Side-chain chemistry at a nanobody interface with a PilZ domain-containing protein

A binder for this site on a PilZ domain-containing protein from Piscirickettsia faced a mixed surface. Aromatic rings and a methionine lay beside acidic side chains and exposed backbone, much of it in loops. The problem was to cover the nonpolar groups without leaving the polar ones stripped of water and unpaired.

Target sequence: MGVLATVGASMRVRLCYTTTVDLAAAYLPFIQQGALFVATTDVLPMGTELELKLQLPDQSMTVVFGRVVWRVPVVTEMFDHIGVGVQLIGSAGIKIAQKIKNLLDEKQQ

Starting nanobody (VHH): QLQLVESGGGLVQAGGSMRLSCAASRNIDNYIFGWHRQAPGKQRELVAKIKSFVPKYADSVKGRFTISRDNTKNTVYLQMNSLKVEDTAVYYCAAADMETLETYWGQGTQVTVSS

Predicted structure:
């Protein structure tokens, strides 16, 4: 769950994943380079760039940029929340995406 | 496109256990799976779903049913324990493609719980 705010030309979202269950619920495996689902009723056009302040289950805090590349426009039985999929971008995004995958693979093992 | 085949249904006495299987025709990594059921004269209801390794359950089955998946076998399971007569229904496997938002359905398997 995040709070949207505008800082300069970028929107800023704080995302806290204190458990791997919370992180797994948000992770979108079908998007290359990794993506996180952000539940929101705000209209965020495709391509919108966000500054993400992430707290991960290992207690680390980091800032990474993301881009809206996917949308769930309506709640269904299989999709619980309206919101957007935010692809992690840049060199920091690549590193954080790999870290997220590692954290989730350790739990599934 | 995606084909789903349920198995494992049948007759069981109240208090018993049964395990349903849903075999998919292709890799399931990008799908959310659900087990739905429809009793005679009732609307179909979702009883359990699983995204990645994270399950969610309807209140009526929490603590009794367990959904799981084995991606290496392209198979999803529903373990049903402490079965009640009111669990009698046709059970359907469903898969939602996370990319396209399309849902695919199996043909269903009958579960009958006798007292």
């Amino acid at each position: 769950m995040g709070v949207l705010a505008t800082v300069g030309a970028s929107m800023r979202v704080r995302l806290c994943y204190t458990t791997t269950v919370d992180l797994a619920a948000a992770y979108l495996p079908f998007i290359q380079q990794g993506a996180l689902f952000v539940a929101t009723t705000d209209v965020l056009p495709m391509g919108t760039e966000l500054e993400l302040k992430l707290q991960l289950p290992d207690q680390s805090m980091t800032v990474v940029f993301g881009r809206v590349v996917w949308r769930v426009p309506v709640v269904t039985e299989m999709f619980d929340h309206i919101g957007v999929g935010v692809q992690l971008i840049g060199s920091a995004g690549i590193k954080i995406a790999q870290k997220i995958k590692n954290l989730l693979d350790e739990k599934q093992q | 496109q995606l084909q789903l085949v349920e198995s494992g249904g049948g007759l069981v006495q109240a208090g018993g256990s049964m395990r349903l299987s849903c075999a998919a025709s292709r890799n399931i990594d990008n799908y959310i799976f659900g087990w739905h059921r429809q009793a005679p004269g009732k609307q179909r209801e979702l009883v359990a779903k699983i995204k990645s390794f994270v399950p969610k359950y309807a209140d009526s089955v929490k603590g009794r049913f367990t959904i799981s998946r084995d991606n290496t076998k392209n198979t999803v399971y529903l373990q049903m324990n402490s079965l009640k007569v009111e669990d009698t229904a046709v059970y359907y496997c469903a898969a939602a493609d996370m990319e396209t938002l399309e849902t695919y359905w199996g043909q269903g398997t009958q579960v009958t719980v006798s007292s």

Residues are numbered sequentially along each chain, not by an antibody scheme. Every structure and every effect on binding described here was computed, not measured. Each round made one substitution in the parent, meaning the best design up to that point.

Round 1. The A94→Y variant was compared with the parent, and its predicted binding was far worse. Binder A94, at the base of CDR3, had only grazed target M78. With tyrosine, no reliable bound arrangement emerged, perhaps because the ring needed more room than the methyl group it replaced.

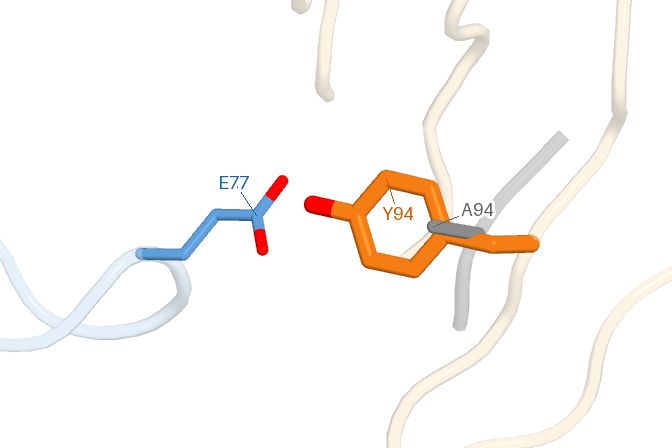
A94→Y near target E77, with the old side chain gray, the new one orange and the target's residues blue, as in all the close-ups. Here and below, any dashes link polar atoms that lie close in one sampled model; the discussion ignores those that don't recur across predictions.

Round 2. The computed verdict on K49→Y was greatly reduced binding. This CDR2 lysine had formed a salt bridge with target D80 and a hydrogen bond to the backbone of target E77. Tyrosine offered that acidic loop no positive charge, and the variant could not be placed with confidence.

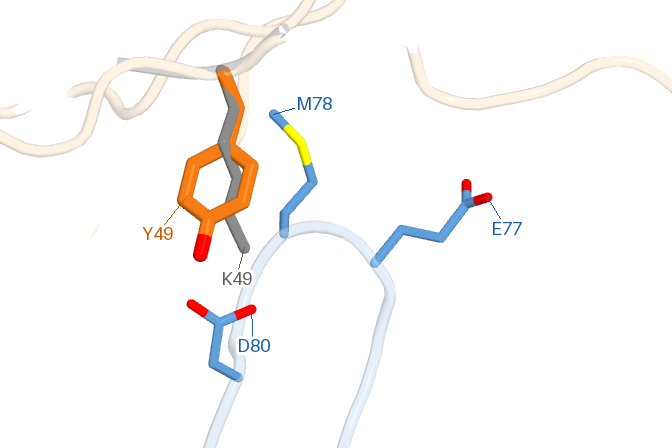
K49→Y laid onto the parent's pose, with target E77, M78 and D80.

Round 3. L101→Q was predicted to bind more tightly than the parent. In CDR3, leucine had rested against target W70 and F79. Glutamine kept both contacts, reached target V72 and hydrogen-bonded to the backbone of target R71, while binder E99 gained a backbone hydrogen bond to target W70. The amide probably suited a strand that offered polar backbone beside nonpolar side chains. This variant became the parent.

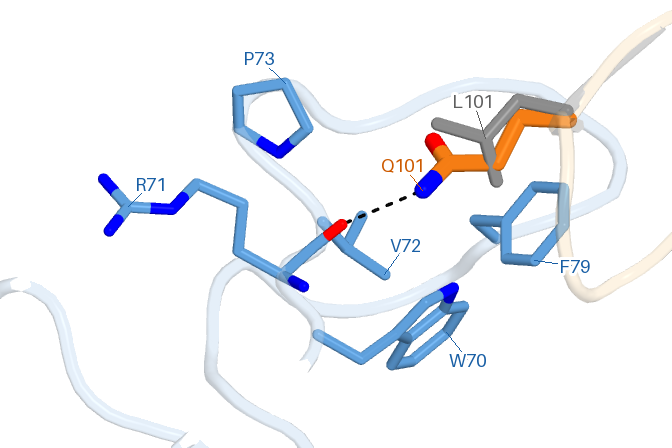
L101→Q with target W70, R71, V72, P73 and F79.

Round 4. S52→K was expected to make the nanobody a far weaker binder. The CDR2 serine had made no lasting contact, and lysine merely brushed target A24, Y27 and P29. Binder M98 lost its contact with target P29, as did binder Q101 with target V72, suggesting that the long side chain disturbed the wider fit.

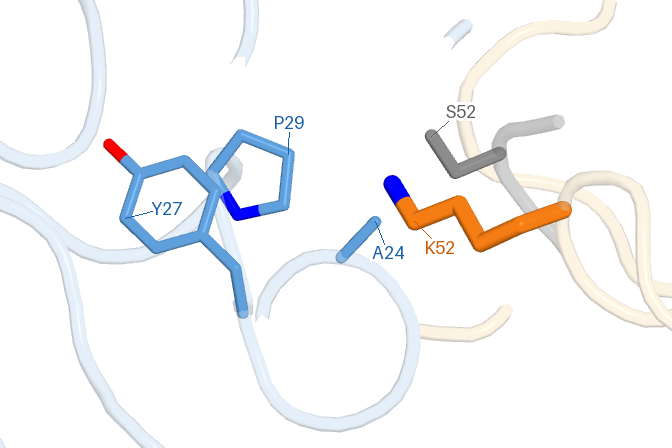
S52→K with target A24, Y27 and P29.

Round 5. The modelled outcome of G34→V was a large loss of binding. Valine pressed against target M78, which the CDR1 glycine had scarcely reached, but binder M98 and Q101 again lost target P29 and V72, respectively. The added bulk may have propped the surfaces apart.

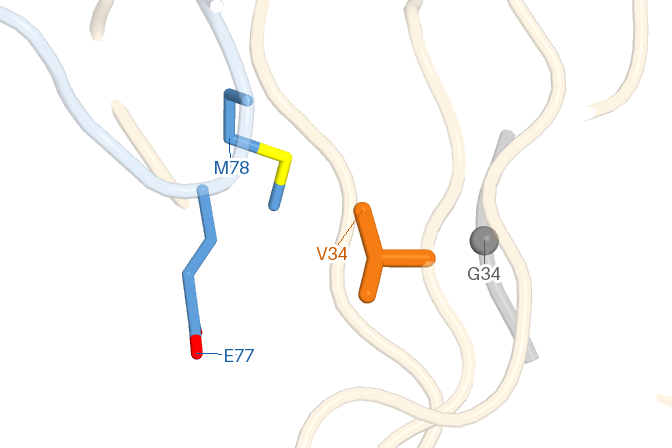
G34→V with target E77 and M78.

Round 6. The binder bearing M98→F was predicted to hold the target far worse than the parent. This CDR3 methionine had lain against target P29 and F30, with a backbone hydrogen bond to target W70. Phenylalanine yielded no dependable complex, possibly because a rigid ring could not follow the path of a flexible chain.

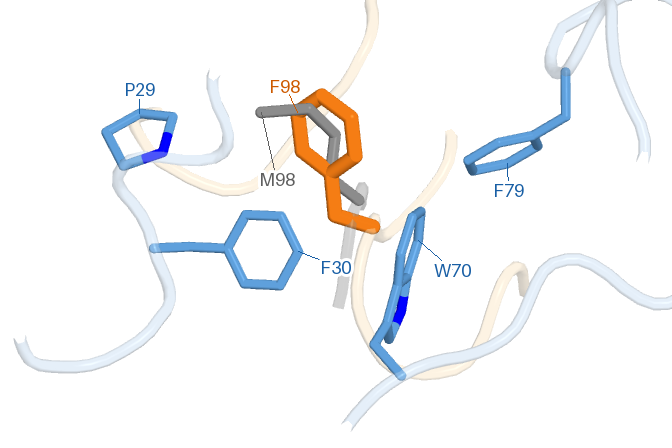
M98→F with target P29, F30, W70 and F79.

Round 7. When F53→L was set against the parent, its computed binding was worse. The CDR2 phenylalanine had contacted A24 and Q108 on the target's helices. Leucine made no stable contact, and binder Q101 lost target V72. Hydrophobicity alone seemed insufficient without the ring's reach and broad face.

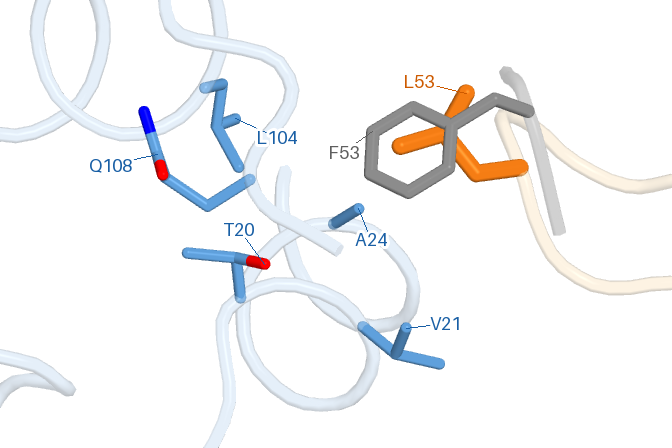
F53→L with target T20, V21, A24, L104 and Q108.

Round 8. The verdict on K49→N was sharply reduced predicted binding. In this parent, the lysine had touched target M78 as well as engaging E77 and D80. Asparagine gave no trustworthy placement. Both a large and a small neutral replacement had now fared badly, pointing to a need for lysine's charge, its reach or both.

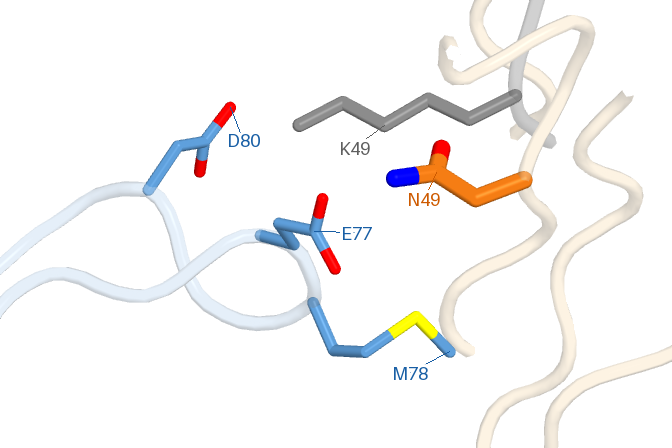
K49→N with target E77, M78 and D80.

Round 9. N30→Y came out tighter than the parent in the prediction. The CDR1 asparagine had contacted only target F30, whereas tyrosine also covered target P29, although binder M98 gave up that proline. Aromatic faces pack well against proline rings, which plausibly explained the gain. Y30 was carried forward alongside Q101.

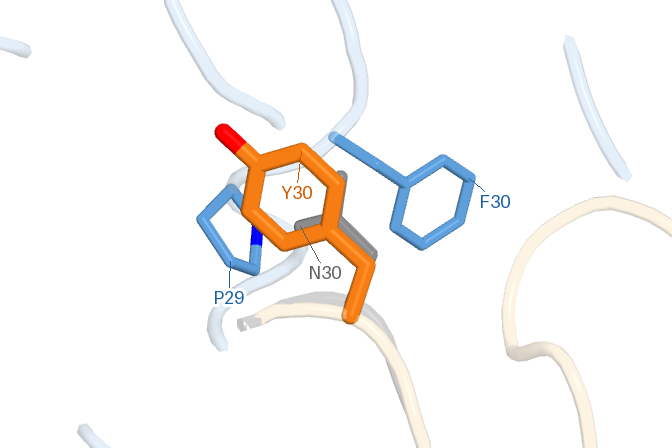
N30→Y with target P29 and F30.

Round 10. Y30→G was expected to weaken binding relative to the new parent. Glycine lost target F30 and only skimmed P29, consistent with the tyrosine ring having supplied useful packing.

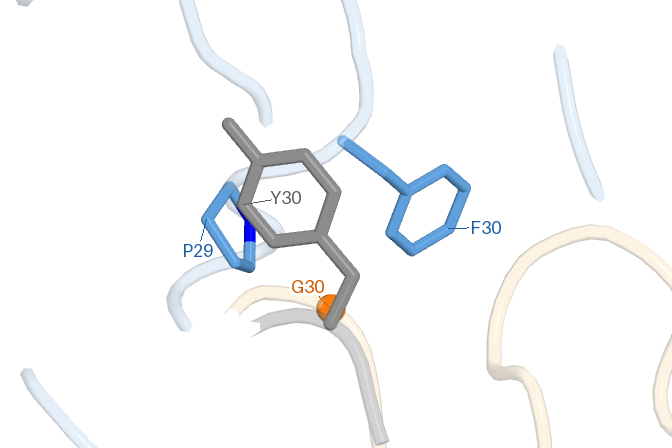
Y30→G with target P29 and F30.

Round 11. For I32→M, the computed outcome was a loss of binding. Both side chains at this CDR1 position contacted target M78 and F79, and binder K51 even gained hydrogen bonds to the backbone of target A24 and Y27. The contacts did not explain the decline.

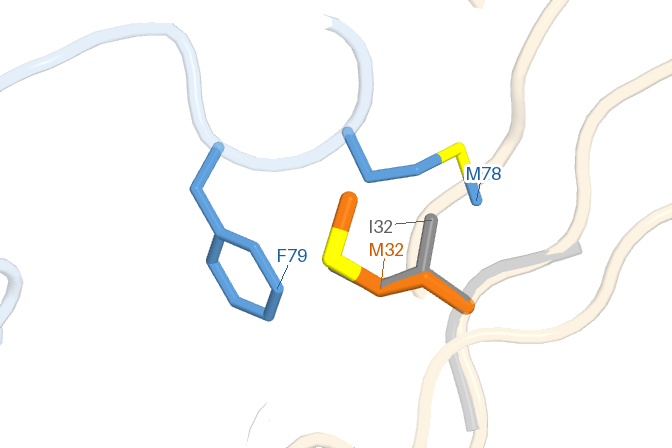
I32→M with target M78 and F79.

Round 12. With I32→L, the binder was modelled as holding the target less well than the parent. Leucine also kept target M78 and F79, and binder K51 gained a hydrogen bond to the backbone of target Y27. Since neither replacement matched isoleucine, its β-branched shape may have mattered.

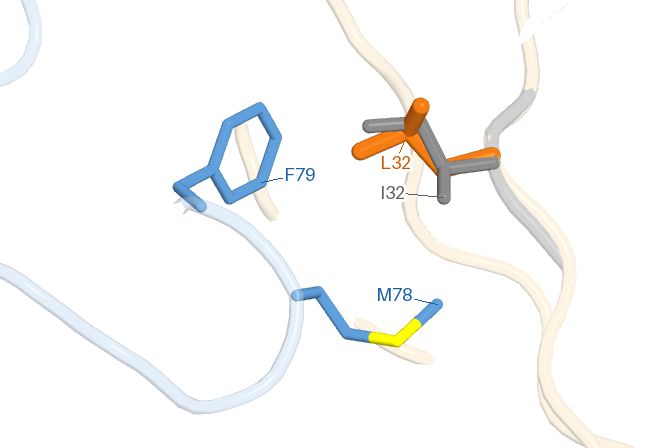
I32→L with target M78 and F79.

Round 13. The F33→Y variant was weighed against the parent, and its predicted binding was poorer. Either ring at this CDR1 position made only glancing contact with target M78. Binder K51 gained hydrogen bonds to the backbone of target A24 and Y27, so the contacts left the cost of the hydroxyl unexplained.

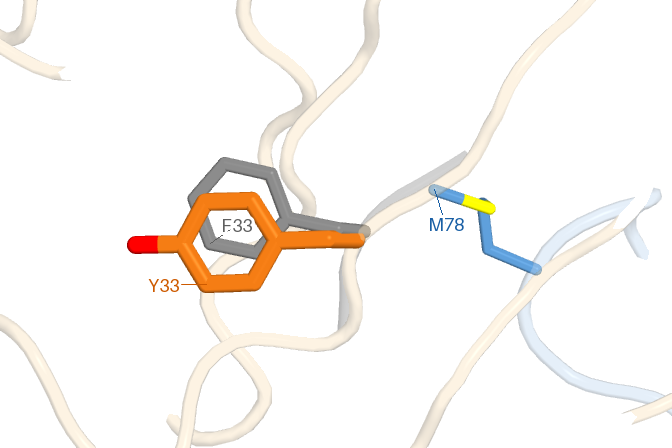
F33→Y with target M78.

Round 14. The computed verdict on Y30→S was reduced binding. Serine retained target F30 but lost P29, much like the original asparagine. Of the residues tried here, only tyrosine had packed against both.

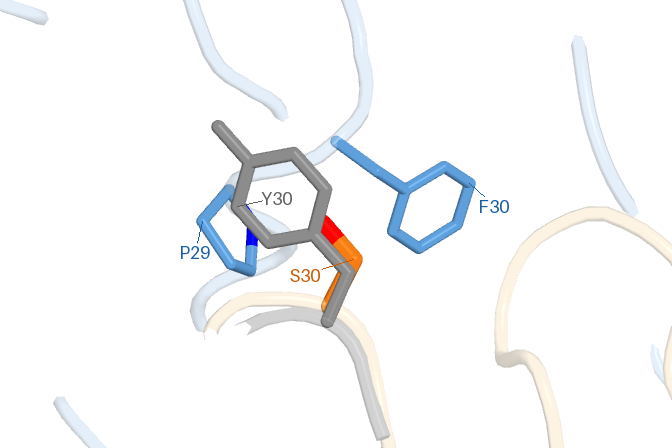
Y30→S with target P29 and F30.

Round 15. Q101→Y was predicted to bind far more loosely than the parent. Glutamine had fitted against target W70, V72 and F79 while bonding to the backbone of R71. The tyrosine variant had no convincing bound position. Since leucine had also fitted here, the ring was probably too bulky.

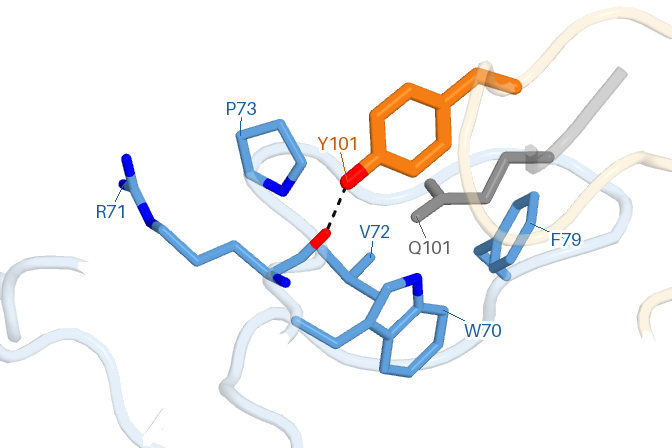
Q101→Y with target W70, R71, V72, P73 and F79.

Round 16. M98→E was expected to make the nanobody a stronger binder. Glutamate still lay against target F30, though this position lost its backbone hydrogen bond to target W70. Binder K49 gained packing against target M78, and binder K51 exchanged a hydrogen bond to the backbone of target A25 for bonds to that of A24 and Y27. Glutamate formed no salt bridge, and similar K51 bonds had appeared in poorer variants, so the cause remained uncertain. Perhaps its flexible stem preserved packing while its charged tip favored water. The substitution was kept.

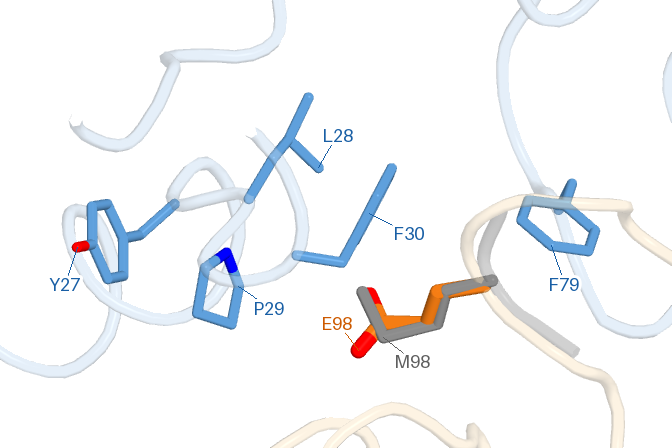
M98→E with target Y27, L28, P29, F30 and F79.

The best design overall carried N30→Y + M98→E + L101→Q. It was predicted to bind far better than the start, with moderate confidence in its modelled interface.

Final nanobody: QLQLVESGGGLVQAGGSMRLSCAASRNIDYYIFGWHRQAPGKQRELVAKIKSFVPKYADSVKGRFTISRDNTKNTVYLQMNSLKVEDTAVYYCAAADEETQETYWGQGTQVTVSS

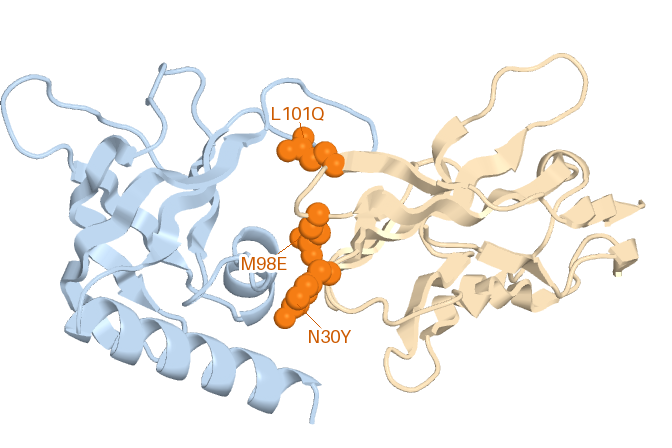
The whole final complex, with the target pale blue, the binder pale orange and the side chains that differ from the start as orange spheres.

For this target, the predictions favored lysine at binder position 49 facing the acidic loop, where binder K56 also paired with target D80 and binder H36 bonded to target E77. They favored aromatic rings at binder position 30, over target P29 and F30, and at 53, against the helices beside binder K51 and V54. Isoleucine was preferred at binder position 32, next to target F79. In CDR3, flexible polar side chains did best: glutamate at 98, and glutamine at 101 to combine packing with a hydrogen bond to the target's strand.

The predictions argued against neutral replacements at binder position 49, rings at 98 or 101, an added hydroxyl at 33, and bulky side chains in place of the small G34, S52 and A94.